User: A tryptophan, the largest of side chains, sits in a helix at this site on a DUF2795 domain-containing protein from Phytoactinopolyspora. The binder is an antibody Fv, with heavy (HC) and light (LC) chains each numbered sequentially.

Target: MNVARSHIAAAVQEAFHARSVGKADLLAWATANRAPVDVLQSLNALPDITYRTIGDLWPHLPDLPDESA

Starting binder: VH: QVQLVQSGAEVKKPGASVKVSCKASGYTFTNDDVSWVRQAPGQGLEWMGVIVPDDTTDYAQKLQGRVTMTTDTSTSTAYMELRSLRSDDTAVYYCARHGEDERDVWGQGTTVTVSS VL: DIQMTQSPSSLSASVGDRVTITCRASEDIYSLLSWYQQKPGKAPKLLIYAADKLQTGVPSRFSGSGSGTDFTLTISSLQPEDFATYYCQQDYDGYTFGQGTKLEIK

This is the structural model for those sequences.
Amino acid sequence: MNVARSHIAAAVQEAFHARSVGKADLLAWATANRAPVDVLQSLNALPDITYRTIGDLWPHLPDLPDESA
Amino acid sequence: QVQLVQSGAEVKKPGASVKVSCKASGYTFTNDDVSWVRQAPGQGLEWMGVIVPDDTTDYAQKLQGRVTMTTDTSTSTAYMELRSLRSDDTAVYYCARHGEDERDVWGQGTTVTVSS
Amino acid sequence: DIQMTQSPSSLSASVGDRVTITCRASEDIYSLLSWYQQKPGKAPKLLIYAADKLQTGVPSRFSGSGSGTDFTLTISSLQPEDFATYYCQQDYDGYTFGQGTKLEIK
Repeated sequence: MNVARSHIAAAVQEAFHARSVGKADLLAWATANRAPVDVLQSLNALPDITYRTIGDLWPHLPDLPDESA
Repeated sequence: QVQLVQSGAEVKKPGASVKVSCKASGYTFTNDDVSWVRQAPGQGLEWMGVIVPDDTTDYAQKLQGRVTMTTDTSTSTAYMELRSLRSDDTAVYYCARHGEDERDVWGQGTTVTVSS
Repeated sequence: DIQMTQSPSSLSASVGDRVTITCRASEDIYSLLSWYQQKPGKAPKLLIYAADKLQTGVPSRFSGSGSGTDFTLTISSLQPEDFATYYCQQDYDGYTFGQGTKLEIK
């Protein structure tokens, strides 16, 4: 599938409701939400740093459209 | 029980700086982000910025270059410094904790008055 | 910066009324929106997080709905202690607030 920002958000937005999170937390949330393999692969390519809000992900995922066609 | 206790009211002249402290009581800054929010008299809430446990900061664009947020984990205290004060910086300044337990914790507010 | 626009800016209502306040984001923020209540001289109080999740200790007459750009806070039967100013806040990119909605007694 073509991974879009909406697919990432569906997988991980719950992680951001209270605090900043790391890559491991994002993968755990996406796995719990049964995200598709392509979404997990995109998240796994992220640098292992702290993300304050979901908007902090996008510079590290520059080719993702807002929605899949 | 977690409380955030802020430093006392301040009166400043234009061009000065102010540094407001926010001390955690009953809790240590371990995994929580700290936001700073201000409210001018009769106005709405304005988010100023956030500092996360690794001391990374994100400031509101309007305040870039004038604000610095820091923490001292040894005293469980967060600080917000606003420089080059103007009269429209007169406000109540709040610190607030963003924690994984989803609980909402705010300081009592610090009134900063900037007048000539 | 993401702009948050609340509607209405103020309203008058009676105890027992159903009250609806809306918030519109300048771009898609998914469900990353919170609602706060503030009374004069006090710090804000979180009511709703993640668009529709009720904060612990908040009465069930408060509810939230929406996703994307359009969000609603509803008070199903207004109580005397609910007269306050209400703010939405996005937590998608930064933490900007709406301008507030003042709810006054009629």

How do they meet?

Expert: Every structure and outcome here comes from computational prediction, not measurement. The HC meets the target's A18 to S20 loop and R52. The LC covers helical target residues, including A9, Q13, I54 and W58.

User: For the first step, how is binding affected by HC G99V+E100Q?

Expert: Hardly at all, as predicted, so the start remains the running best. In CDR-H3, position 99 loses its backbone hydrogen bond to target A18, and 100 leaves target R19. A new contact between LC A50 and target H17 may compensate.

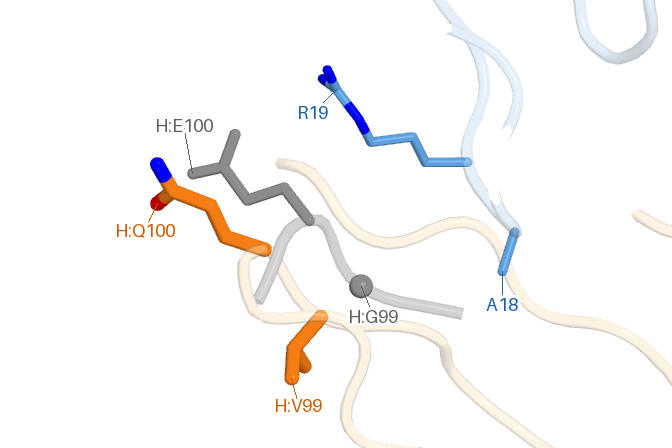
HC G99V+E100Q near target A18 and R19, with old side chains gray, new ones orange and target residues blue. Here and below, any dashes link polar atoms that lie close in one sampled model; the text counts only contacts that most of the models share.

User: Does LC Y92F+D93P reduce affinity?

Expert: Yes, predicted affinity falls. In CDR-L3, Y92 hydrogen-bonds to target T53, G55 and W58, while F92 only rests against I54. P93 touches target T53, but its rigid ring may distort the loop.

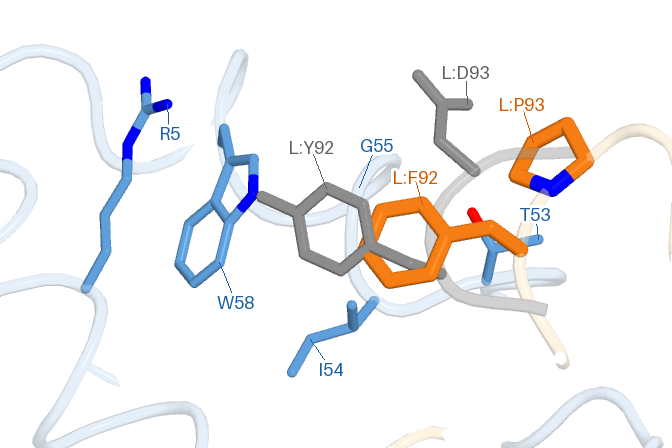
LC Y92F+D93P beside target T53, I54, G55 and W58.

User: Is HC G99D + LC D93Q favourable or unfavourable?

Expert: Favourable in the model, and both swaps carry forward. Neutral LC Q93 lies against target G55, plausibly relieving repulsion between D93 and target D56. HC D99 gives up the backbone bond to target A18 and only grazes it.

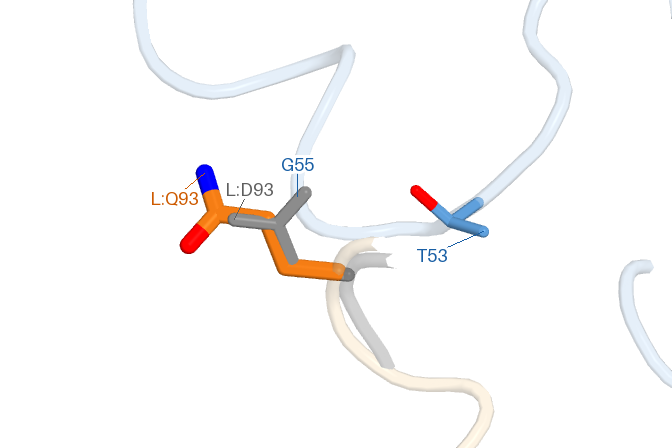
LC D93Q beside target T53 and G55.

User: Is HC P53V+D99R deleterious?

Expert: Yes, it is predicted to be. The old residues only brush target S20 and A18, and neither replacement makes a lasting contact. The cost may be indirect, as HC D33 and V52 both loosen their hold on target S20.

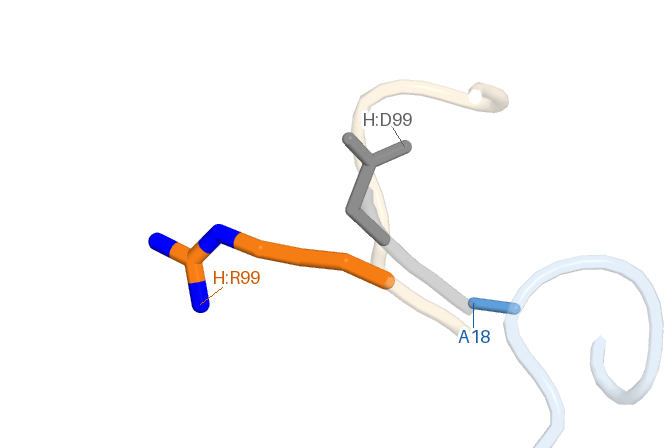
HC D99R near target A18.

User: How would HC D33P+D99L + LC Y92H+G94A fare against the running best?

Expert: Likely far worse, in a different pose. In CDR-H1, proline cannot reproduce D33's hydrogen bonds to target S20 and ends up at D56. LC H92 leaves target I54 and G55 for A9, bonding to W58 through the backbone. HC L99 and LC A94 offer little contact.

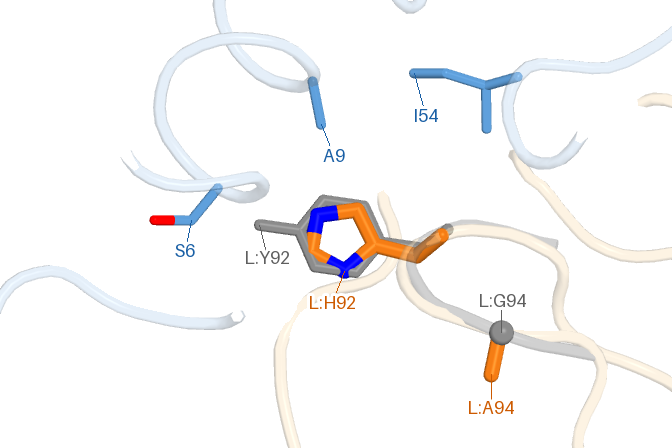
LC Y92H+G94A near target S6, A9 and I54, with the old binder laid onto the new pose.

User: What does HC D33K+V50P do to binding?

Expert: Predicted binding suffers badly, and the pose shifts. K33 touches target S20 without hydrogen-bonding, and P50 loses a faint contact with target R52. Lysine probably fits poorly between the target's positive R19 and R52.

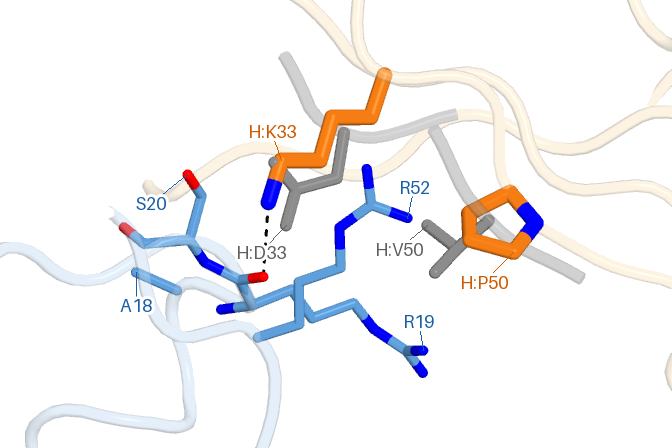
HC D33K+V50P near target R19, S20 and R52.

User: Does HC D58W + LC D91H lower affinity?

Expert: No, predicted affinity rises, making this the running best. In CDR-H2, W58 trades a salt bridge to target R52 for broad packing across T50, Y51 and R52, and removes an acid near target D56. LC H91 bonds to target F16's backbone and lies against H17, both of which D91 only skims. Either swap could be responsible.

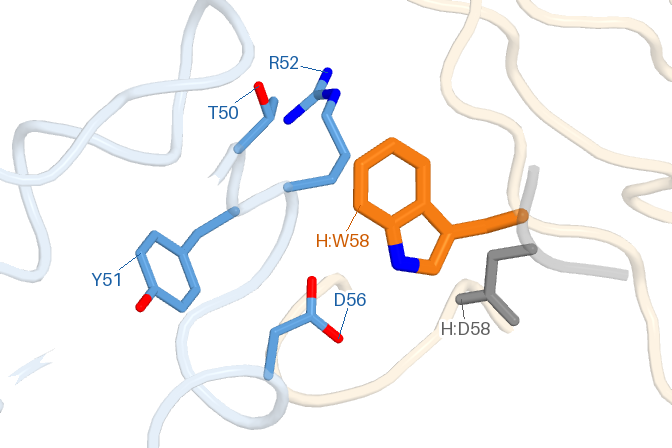
HC D58W beside target T50, Y51, R52 and D56.

User: Would HC D54F + LC Y92R+G94S+Y95F help or hurt?

Expert: The prediction is far worse, with no reliable pose, so new contacts cannot be read. The swaps remove side chains that hydrogen-bond to the target: HC D54 to T50, LC Y92 to W58 and LC Y95 to R52. LC G94 only grazes target T53.

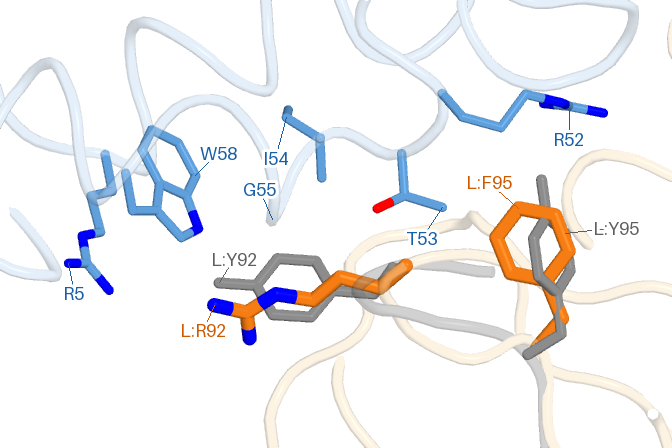
LC Y92R+Y95F near target R52, I54 and W58, laid onto the earlier design's pose.

User: Is HC D33Y + LC S31T+Y92W+Q93S harmful?

Expert: Yes, severely in the model, and the pose is uncertain. HC D33, by now salt-bridged to target R52, loses its charge, and bulkier rings at HC 33 and LC 92 may crowd the interface. The earlier contacts of LC S31 with target Q13 and LC Q93 with target G55 cannot be checked.

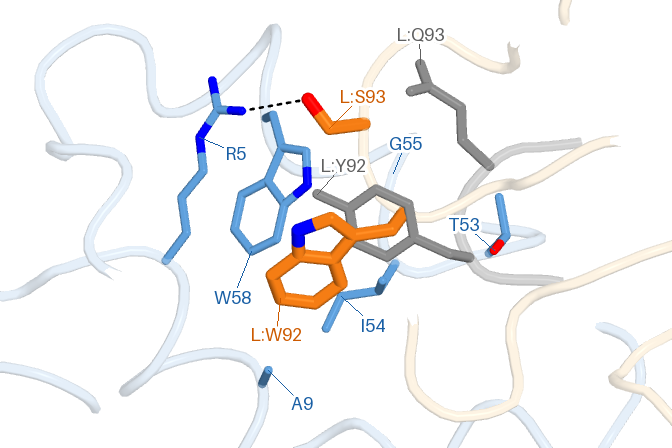
LC Y92W+Q93S near target I54, G55 and W58.

User: How would HC V52H + LC H91N compare?

Expert: Likely far worse than the running best. LC N91 keeps the bond to target F16 but leaves H17. HC H52 moves from target S20 to T50, and HC W58 loses target Y51. Poorer packing may explain the drop.

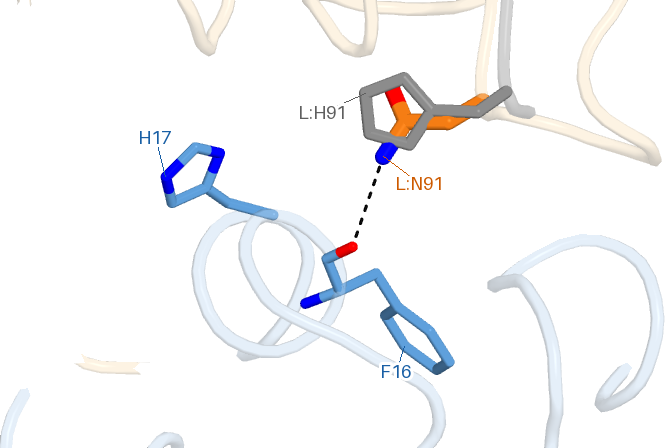
LC H91N beside target F16 and H17.

User: How does binding respond to HC E100Y + LC Y30M+Y92S+Y95F?

Expert: Negatively, by prediction. HC Y100 exchanges a salt bridge with target R19 for packing on H17 and A18. On the LC, M30 loses target S6, S92 keeps only the backbone bond to target G55, and F95 lacks the hydroxyl to bond with target R52.

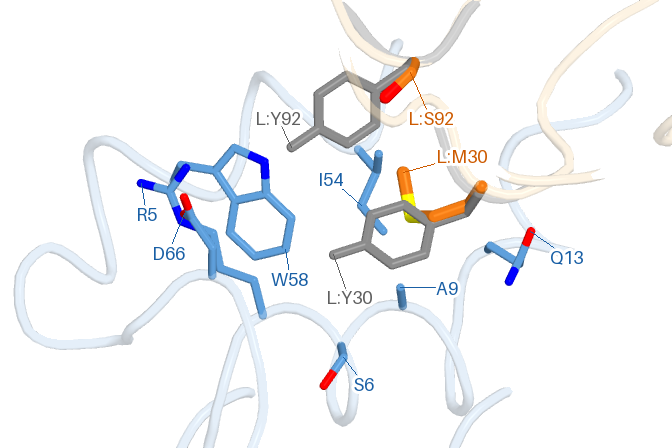
LC Y30M+Y92S near target S6, A9, I54 and W58.

User: Does HC D33T+W58D+E100S + LC Q93N weaken binding?

Expert: Yes, the predicted loss is large. HC T33 still bonds to target S20, but the salt bridges from HC 33 to target R52 and HC 100 to target R19 vanish. HC D58 loses target T50 and Y51, and LC N93 leaves target G55.

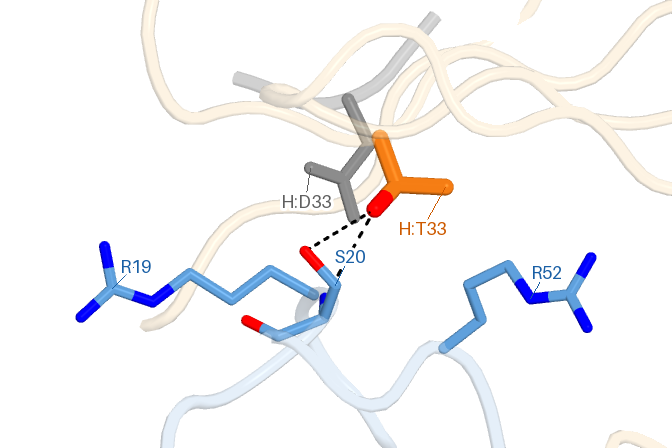
HC D33T beside target R19, S20 and R52.

User: Is HC D33V + LC L32I+Y92D+Y95H a gain or a loss?

Expert: A large predicted loss, with no trustworthy pose. Valine cannot supply HC D33's polar contacts, and both tyrosines lining the target's R52 to W58 stretch are gone. Isoleucine may also alter how LC 32 fits target Q13 and I54.

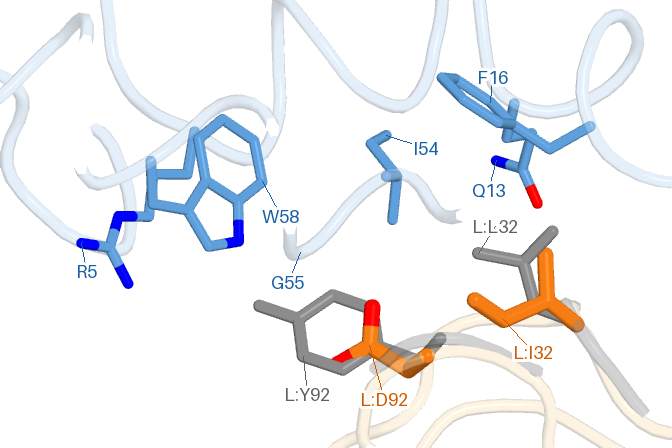
LC L32I+Y92D near target Q13, I54 and W58, laid onto the earlier design's pose.

User: Is HC D33T+W58D alone deleterious?

Expert: Yes, strongly so in the model, even with HC E100 and LC Q93 intact. T33 only brushes target R19 and S20, and D58 reaches only target R52. Lost charge and lost aromatic packing may both count.

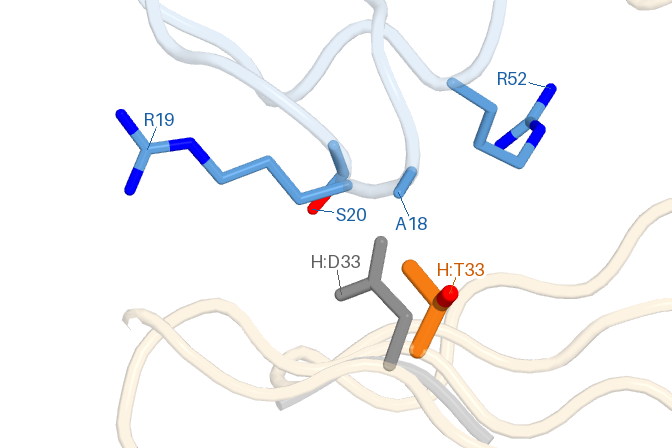
HC D33T near target R19, S20 and R52.

User: How would the binder fare with HC D33Y + LC Y30I+L32P+G94A?

Expert: Likely far worse, without a dependable pose. The acid facing target S20 and R52 is gone, and proline may bend CDR-L1, where Y30 and L32 cover target A9, Q13 and I54.

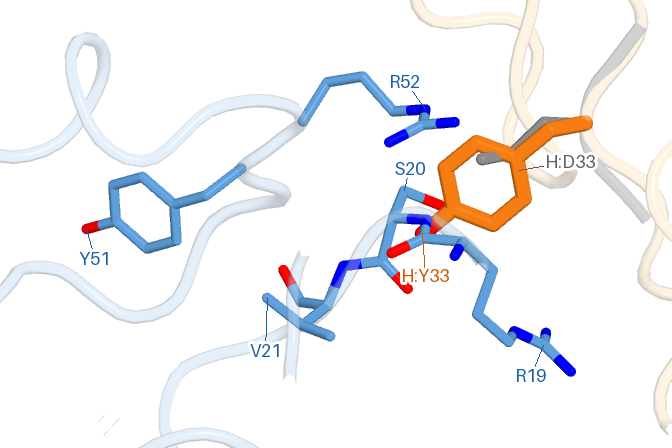
HC D33Y near target R19, S20 and R52, laid onto the earlier design's pose.

User: How is binding affected by HC H98D+E102Y + LC Y92T+Y95E?

Expert: Positively, the model says, and all these swaps carry forward. HC D98 and LC E95 form salt bridges to target R52, which H98 does not reach and Y95 holds without a charge. LC T92 gives up target W58 but keeps I54 and the G55 backbone bond, adding one to T53. HC Y102 eases off target A18. The acids around R52 are a plausible cause, though no swap is isolated.

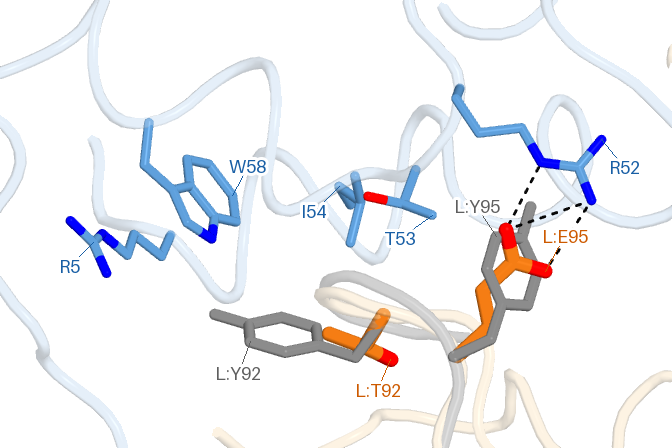
LC Y92T+Y95E beside target R52, T53, I54 and W58.

User: Does HC D33S + LC Y30N reduce affinity?

Expert: Yes, sharply in the prediction, and the pose shifts. HC S33 loses the bonds to target S20 and the salt bridge to R52. LC N30 leaves target A9 and I54 for Q13.

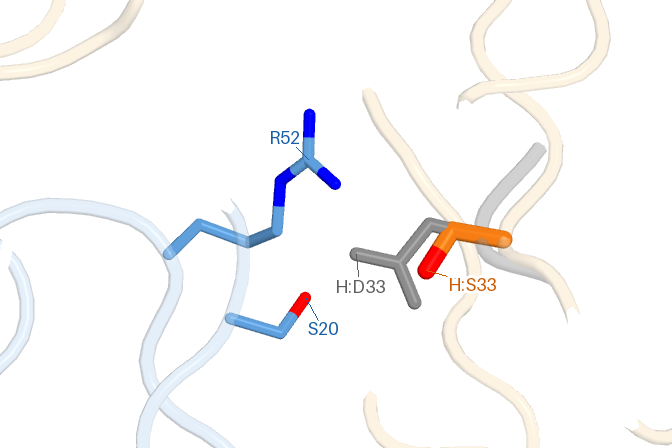
HC D33S near target S20 and R52, with the old binder laid onto the new pose.

User: Which design is best overall?

Expert: The one with HC D58W+H98D+G99D+E102Y + LC D91H+Y92T+D93Q+Y95E. It is predicted to bind far better than the start, with a confidently modelled interface.

Final binder: VH: QVQLVQSGAEVKKPGASVKVSCKASGYTFTNDDVSWVRQAPGQGLEWMGVIVPDDTTWYAQKLQGRVTMTTDTSTSTAYMELRSLRSDDTAVYYCARDDEDYRDVWGQGTTVTVSS VL: DIQMTQSPSSLSASVGDRVTITCRASEDIYSLLSWYQQKPGKAPKLLIYAADKLQTGVPSRFSGSGSGTDFTLTISSLQPEDFATYYCQQHTQGETFGQGTKLEIK

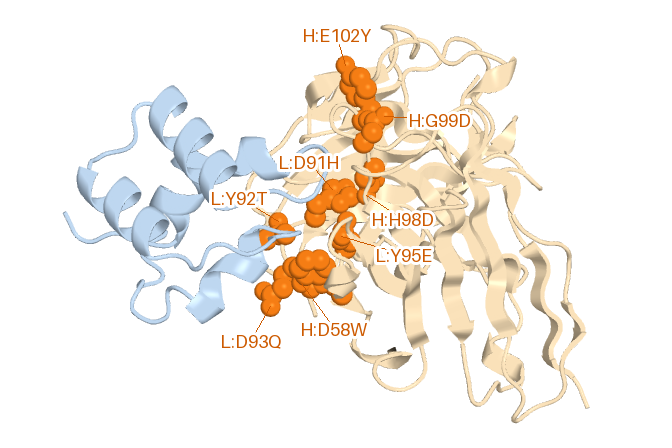
The final complex, with the target pale blue, the binder pale orange and changed side chains as orange spheres.

User: What does this target want from a binder?

Expert: The predictions favour acids around target R52, at HC 33, HC 98 and LC 95. HC D33 also bonds to target S20, and every variant replacing it fares far worse, though always alongside other swaps.

They also favour packing: a broad aromatic at HC 58 over target T50 to R52, valine at HC 52 against target S20, and LC Y30 and L32 over target A9, Q13 and I54. LC 92 can be as small as threonine while keeping target I54 and the G55 backbone bond. Histidine at LC 91 and neutral glutamine at LC 93 each come with a predicted gain.

They argue against losing the acid at HC 33, placing one at LC 93 near target D56, and, more tentatively, adding prolines or positive charges to the contact loops.